The target is a DUF924 domain-containing protein.

Target sequence: MPLAEILLLDQFTRNIFRGQPRAFAGDARALALAQGLVASGADRALTTIERWFAYLPFEHAESLALQDESVRLFGALAAEDGRLADALDYAERHRDVIRRFGRFPHRNAVLGRTSTAAEQEYLAQPGAGF

Starting nanobody, numbered sequentially along the chain: QVQLQESGGGLVQAGGSLRLSCAASGRTDNIIFMGWFRQAPGKEREFVAAIFSFTGGRKYVDSVKGRFTISRDNSKNTVYLEMNSLKPEDTAVYYCGALVFELGGDHLSEAKFYWGQGTQVTVSS

This is the structural model for those sequences.
Amino acid sequence: MPLAEILLLDQFTRNIFRGQPRAFAGDARALALAQGLVASGADRALTTIERWFAYLPFEHAESLALQDESVRLFGALAAEDGRLADALDYAERHRDVIRRFGRFPHRNAVLGRTSTAAEQEYLAQPGAGF
Amino acid sequence: QVQLQESGGGLVQAGGSLRLSCAASGRTDNIIFMGWFRQAPGKEREFVAAIFSFTGGRKYVDSVKGRFTISRDNSKNTVYLEMNSLKPEDTAVYYCGALVFELGGDHLSEAKFYWGQGTQVTVSS
């Protein structure tokens, strides 16, 4: 059951290991599972709510190519279920950050990454880091 | 919006059995899964077992497969963990957890976890 593992790798880790690098340690595996679901078409057997969470590994990826896929998937999802229009907006906001910086600056401190001056300016804004 | 109440913990000898219960109340229609997690002293909370609302699928950590069984009642608001062949390493506080989605909330890339108070399971040699 790939969705079960995605939720443990992507969601549980963030809840339990908040403020630690380990919060993100499952992201690569969660992404691989999500990519497999999409490539096989097995995601189409899920409800729209389930697909919302099955696609979050794309939204969490520090890659513009994967962020483009995220917005495509959430776009189709929101077109099918208007209740998820805000989830699409959120995916678009994530892509804007990756388009600008190539990574999520709000993770820098936790991951021991030095922020650039531009990233520091972004992080000083209200609502940075979502 | 979701409250979780555990029961059924206690002291048992190795090889024994216990049954944990978790009753959910509040807005239970938004639960993605309910499950059991455990935390031994000095250790991180770890996943044990879950049952998924939409598929009814079950997931177990490898160390409990064949010994623990997760199930739910007909209302789907109460989840049980039947623990058999208990070992001293199963000693922990067991938490009921529920992963909940919220439409129109501010956690659109992260579902909310709701946790019970925990119930102590102690397995003596």

Every structure and binding effect described here is computed, not measured.

## Design 1

Q: Binder F52 in CDR2 touches target M1, A4 and L7, and binder E110 in CDR3 forms a salt bridge with target R18. What do the swaps F52L and E110R do?

A: Predicted affinity increases, and this becomes the template, the best design so far and the base for further swaps. L52 trades target L7 for L3, and binder T55 gains hydrogen bonds to target E50. Better CDR2 seating may outweigh placing R110 near the like-charged target R18, but neither swap is tested alone.

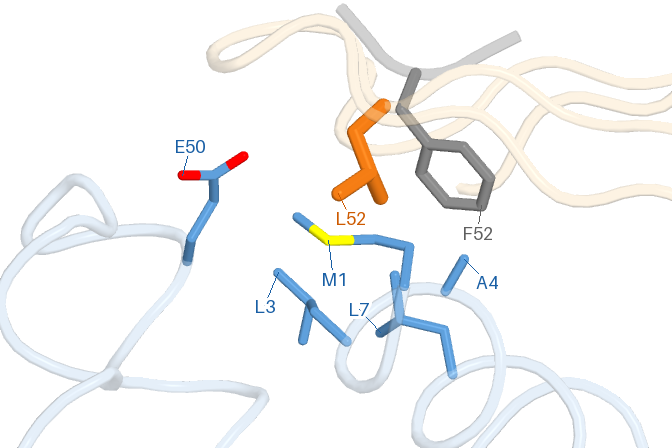
F52L, with the old side chain gray, the new one orange, and target M1, L3, A4, L7 and E50 blue. Here and below, any dashes link polar atoms that lie close in one sampled model; the text goes by what most predictions agree on, which may be fewer bonds.

## Design 2

Q: Binder F33 in CDR1 rests on target L7 and L8, and binder F101 in CDR3 on target I49, W52 and F53. How do F33W and F101V fare?

A: Predicted affinity decreases sharply. W33 hydrogen-bonds to the target's A4 backbone but loses L8, while V101 no longer reaches target I49. Two hydrophobic patches probably suffer at once.

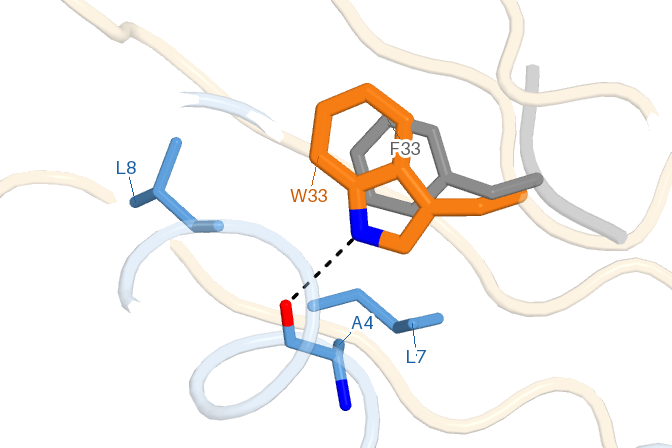
F33W beside target A4, L7 and L8.

## Design 3

Q: Binder K59 in CDR2 lies against target A4 and E5. What follows from K59L?

A: The swap is predicted to be harmless, but brings no gain and is not kept. Leucine touches the same residues, suggesting that the charge matters little here.

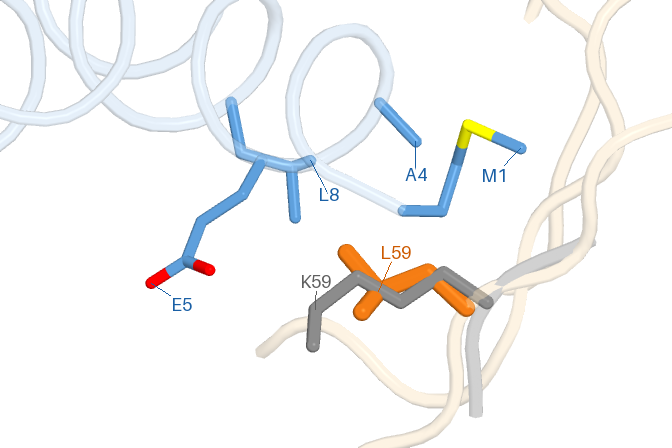
K59L near target M1, A4, E5 and L8.

## Design 4

Q: In CDR3, binder L108 contacts target W52, D86 and Y90, and binder F113 contacts target F12 and N15. What about L108V with F113W?

A: Predicted affinity is about level, so the template stays. V108 retains only target Y90, while W113 adds packing and a hydrogen bond with target Q11. A loss and a gain may cancel, or both may be unimportant.

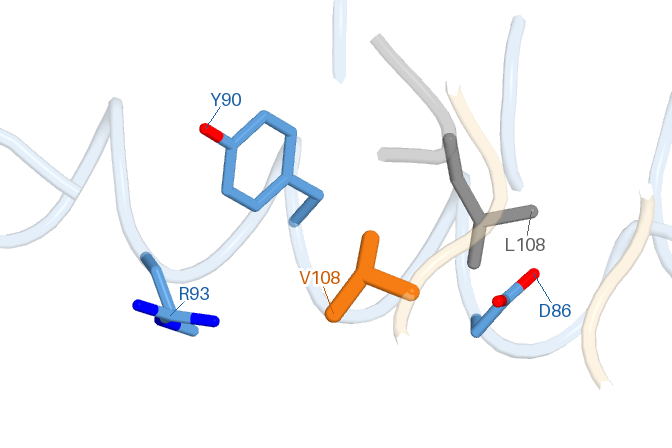
L108V near target D86, Y90 and R93, with the old binder overlaid on the new pose.

## Design 5

Q: What if L108G removes that binder side chain from target W52, D86 and Y90 altogether?

A: The predicted effect is neutral, and the template keeps leucine. Glycine only grazes target D86, so the leucine's contacts appear dispensable, perhaps offset by new ones such as binder L103 against target I49.

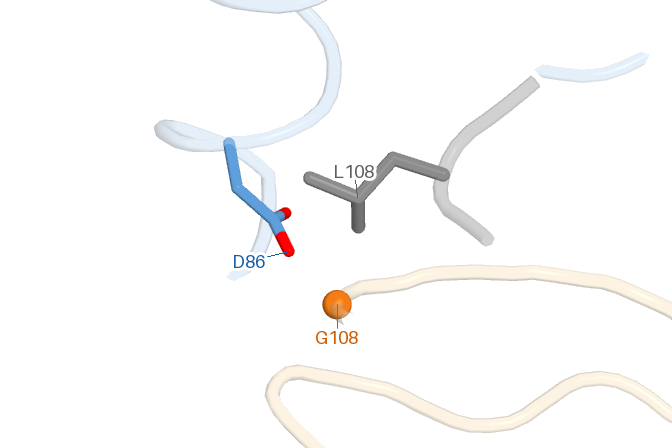
L108G near target D86, with the old binder overlaid on the new pose.

## Design 6

Q: Binder F101 spans target I49, W52 and F53. What does F101V do alone?

A: It underperforms the template in silico. Valine loses target I49, and binder T55 parts from target E50. This aromatic patch probably needs the larger ring. The drop is smaller than in design 2, suggesting that F33W adds harm there.

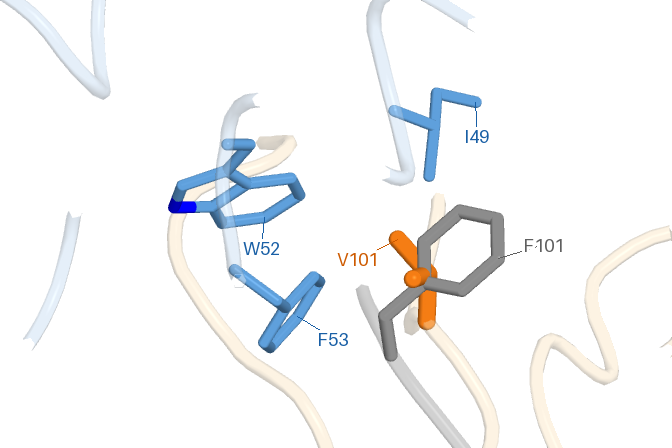
F101V against target I49, W52 and F53.

## Design 7

Q: Binder L99 in CDR3 touches target L7 and Q11, while binder L108 meets target W52, D86 and Y90. How do L99D and L108S compare?

A: The pair is predicted to be harmful. D99 sits against target Q11 and F53, and S108 merely brushes target Y90 and F130. Since position 108 tolerates glycine, the likelier cause is aspartate's charge in largely nonpolar surroundings.

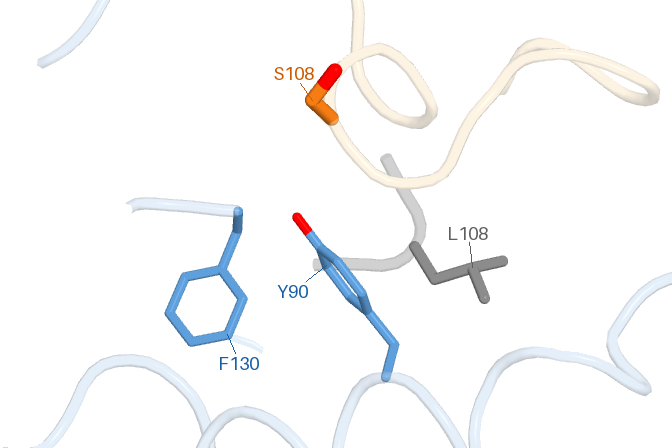
L108S near target Y90 and F130, with the old binder overlaid on the new pose.

## Design 8

Q: Binder G104 in CDR3 has only a glancing contact with target D86. What happens with G104R?

A: Predicted affinity decreases. Arginine finds no lasting partner, and neighboring binder L103 loses target W52. The loop may depend on glycine's flexibility or small size.

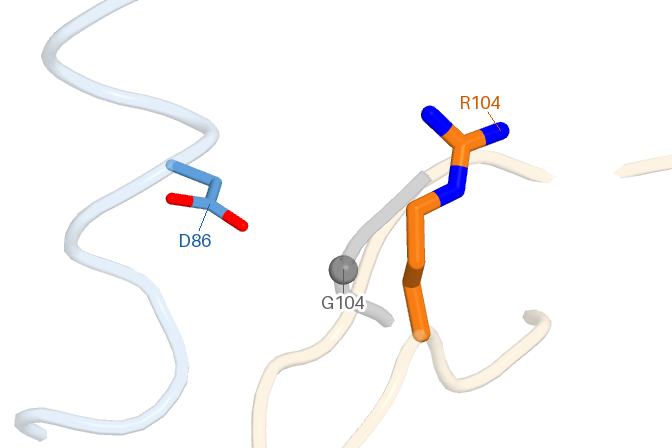
G104R with target D86.

## Design 9

Q: Binder L99 lies on target L7 and Q11, and binder R110 sits near target R18. What comes of L99Y with R110Q?

A: The predicted effect is negative. Y99 adds target F53 and a hydrogen bond to target Q11, and Q110 removes the like-charge pairing, but CDR2 loses contacts with target I49 and E50. The bulkier tyrosine may unseat that loop, though the swaps are not separated.

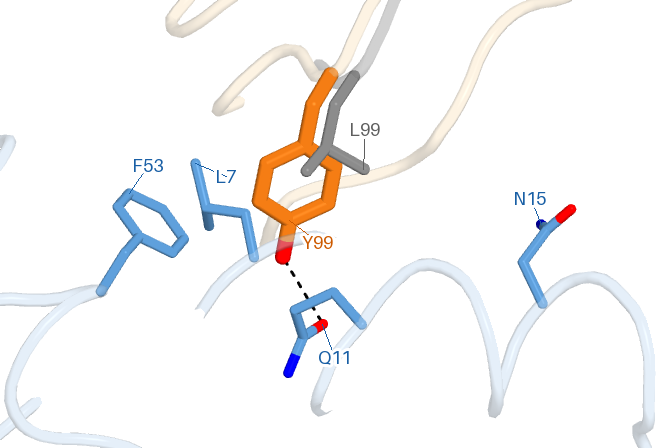
L99Y among target L7, Q11, N15 and F53.

## Design 10

Q: With binder R110 close to the positive target R18, what does R110S do?

A: Predicted affinity hardly moves, and arginine stays. Serine skims target W52. Removing the charge brings no benefit, so the repulsion is probably minor.

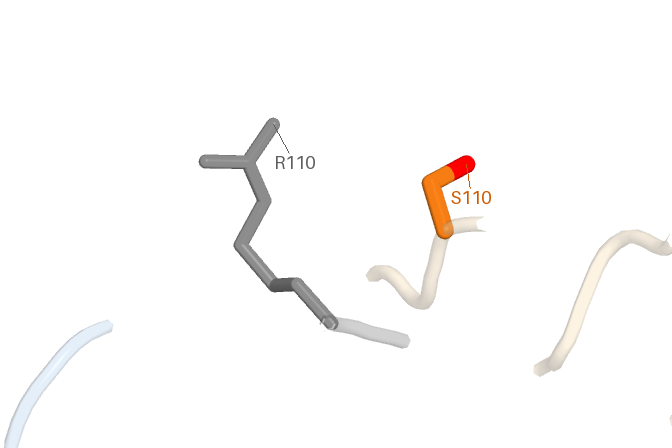
R110S, with the old binder overlaid on the new pose and no target residue near enough to draw.

## Design 11

Q: In CDR3, binder L103 touches target W52 and R83. Binder A111 touches target F53, and its backbone hydrogen-bonds to target Q11 and N15. What do L103G and A111R bring?

A: This design underperforms in silico. G103 has no stable contact, R111 lies across target W52, F53 and L56 while hydrogen-bonding to Q11, and the binder shifts position. Lost leucine packing, crowding by arginine, or both could be responsible.

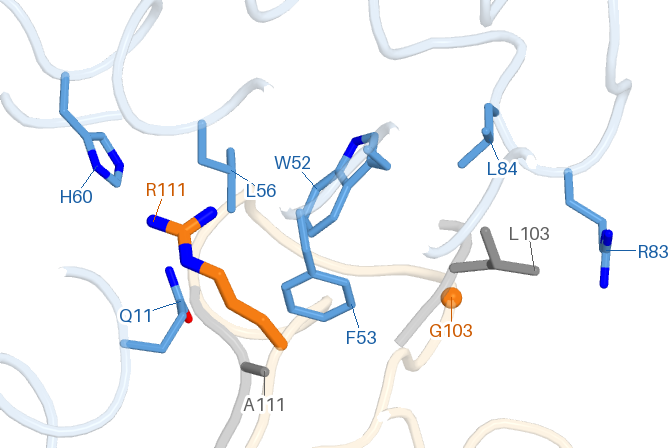
A111R and L103G with target Q11, W52, F53, L56 and R83.

## Design 12

Q: Binder F113 sits against target F12 and N15. How does F113I fare?

A: It outperforms the template in silico and is carried forward. Isoleucine keeps both partners and adds target Q11, while binder F33 and F37 gain target F12 and I16, respectively. The smaller, branched side chain may let this face settle closer.

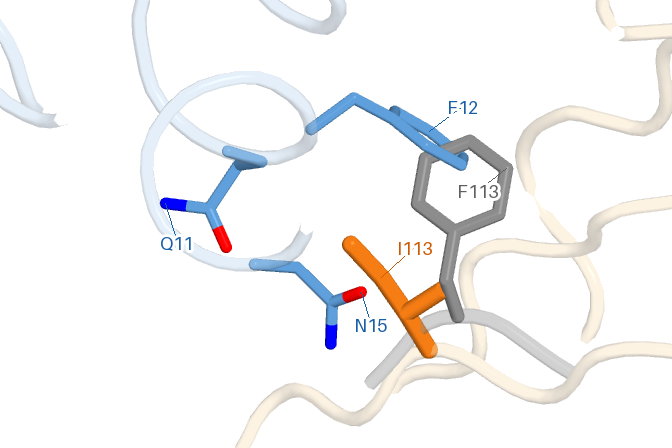
F113I against target Q11, F12 and N15.

## Design 13

Q: Binder S109 in CDR3 touches target W52 and hydrogen-bonds to target D86. What does S109I change?

A: Predicted affinity is essentially unchanged, so serine remains. Isoleucine contacts target W52, L84, D86 and A87, and this wider packing may just repay the lost hydrogen bonds.

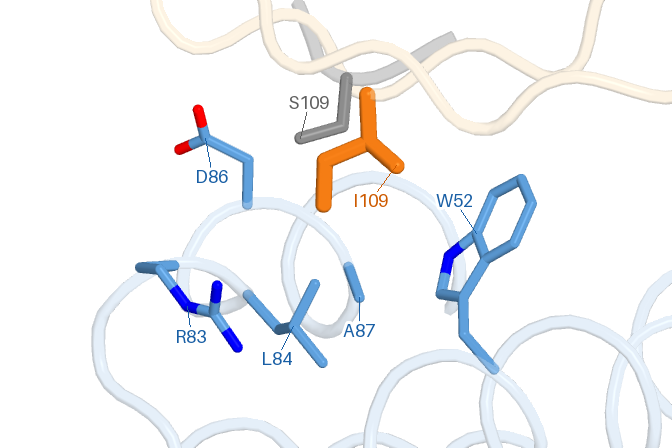
S109I among target W52, L84, D86 and A87.

## Design 14

Q: Binder F54 in CDR2 rests on target I49 and E50. What is the effect of F54R?

A: The swap is predicted to be helpful and joins the template. Arginine forms a salt bridge with target E50, hydrogen-bonds to the target's A45 backbone and touches T47. A positive hydrogen-bond donor likely suits this polar, acidic spot better than a phenyl ring.

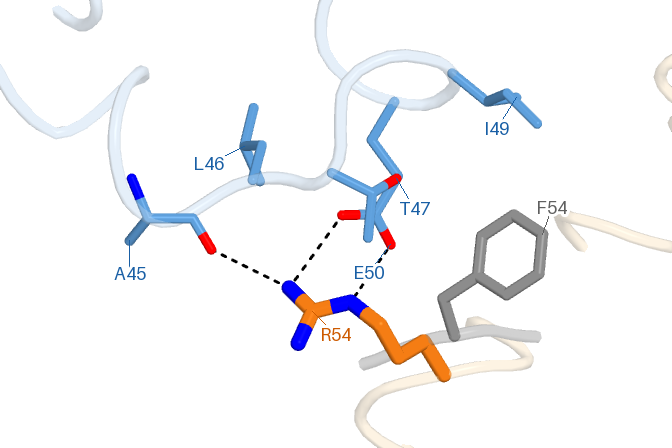
F54R beside target A45, T47, I49 and E50.

## Design 15

Q: Binder L99 now touches target L7, Q11, F12 and F53, and binder F101 covers target I49, W52, F53 and L84. What about L99Y with F101V?

A: Predicted affinity decreases. Y99 adds a hydrogen bond to target Q11, but V101 loses target L84, and binder I32 leaves target F53. Valine could explain the drop, as in design 6, so tyrosine's own effect remains uncertain.

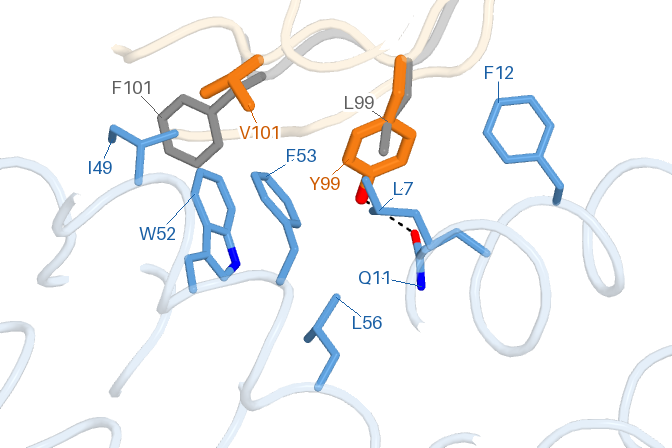
L99Y and F101V with target L7, Q11, F12, I49, W52 and F53.

## What the predictions favor

The best design carries F52L, F54R, E110R and F113I, and its predicted affinity is far above that of the start.

Final sequence: QVQLQESGGGLVQAGGSLRLSCAASGRTDNIIFMGWFRQAPGKEREFVAAILSRTGGRKYVDSVKGRFTISRDNSKNTVYLEMNSLKPEDTAVYYCGALVFELGGDHLSRAKIYWGQGTQVTVSS

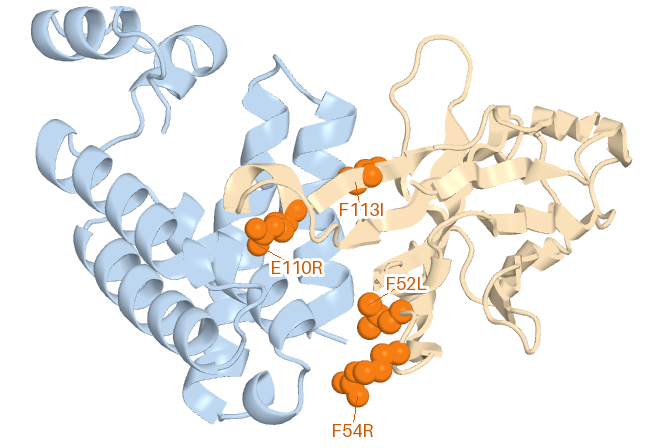
The final complex, with the target pale blue, the binder pale orange and the changed side chains as orange spheres.

The predictions favor hydrophobic cover over two helical patches. Binder F33, F37, L99, I113 and W115 cover the target surface formed by L7, L8, F12 and I16, with isoleucine preferred to a ring at 113. Binder F101 covers target I49, W52 and F53, where phenylalanine does better than valine. Alongside, the models favor arginine at binder position 54 to pair with target E50. Leucine at binder position 52 is supported only as part of a pair.

Binder positions 59, 108, 109 and 110 appear tolerant. The predictions argue against valine at 101 and arginine at 104. Less certainly, since they come in pairs, they also disfavor tryptophan at 33, aspartate or tyrosine at 99, and L103G with A111R.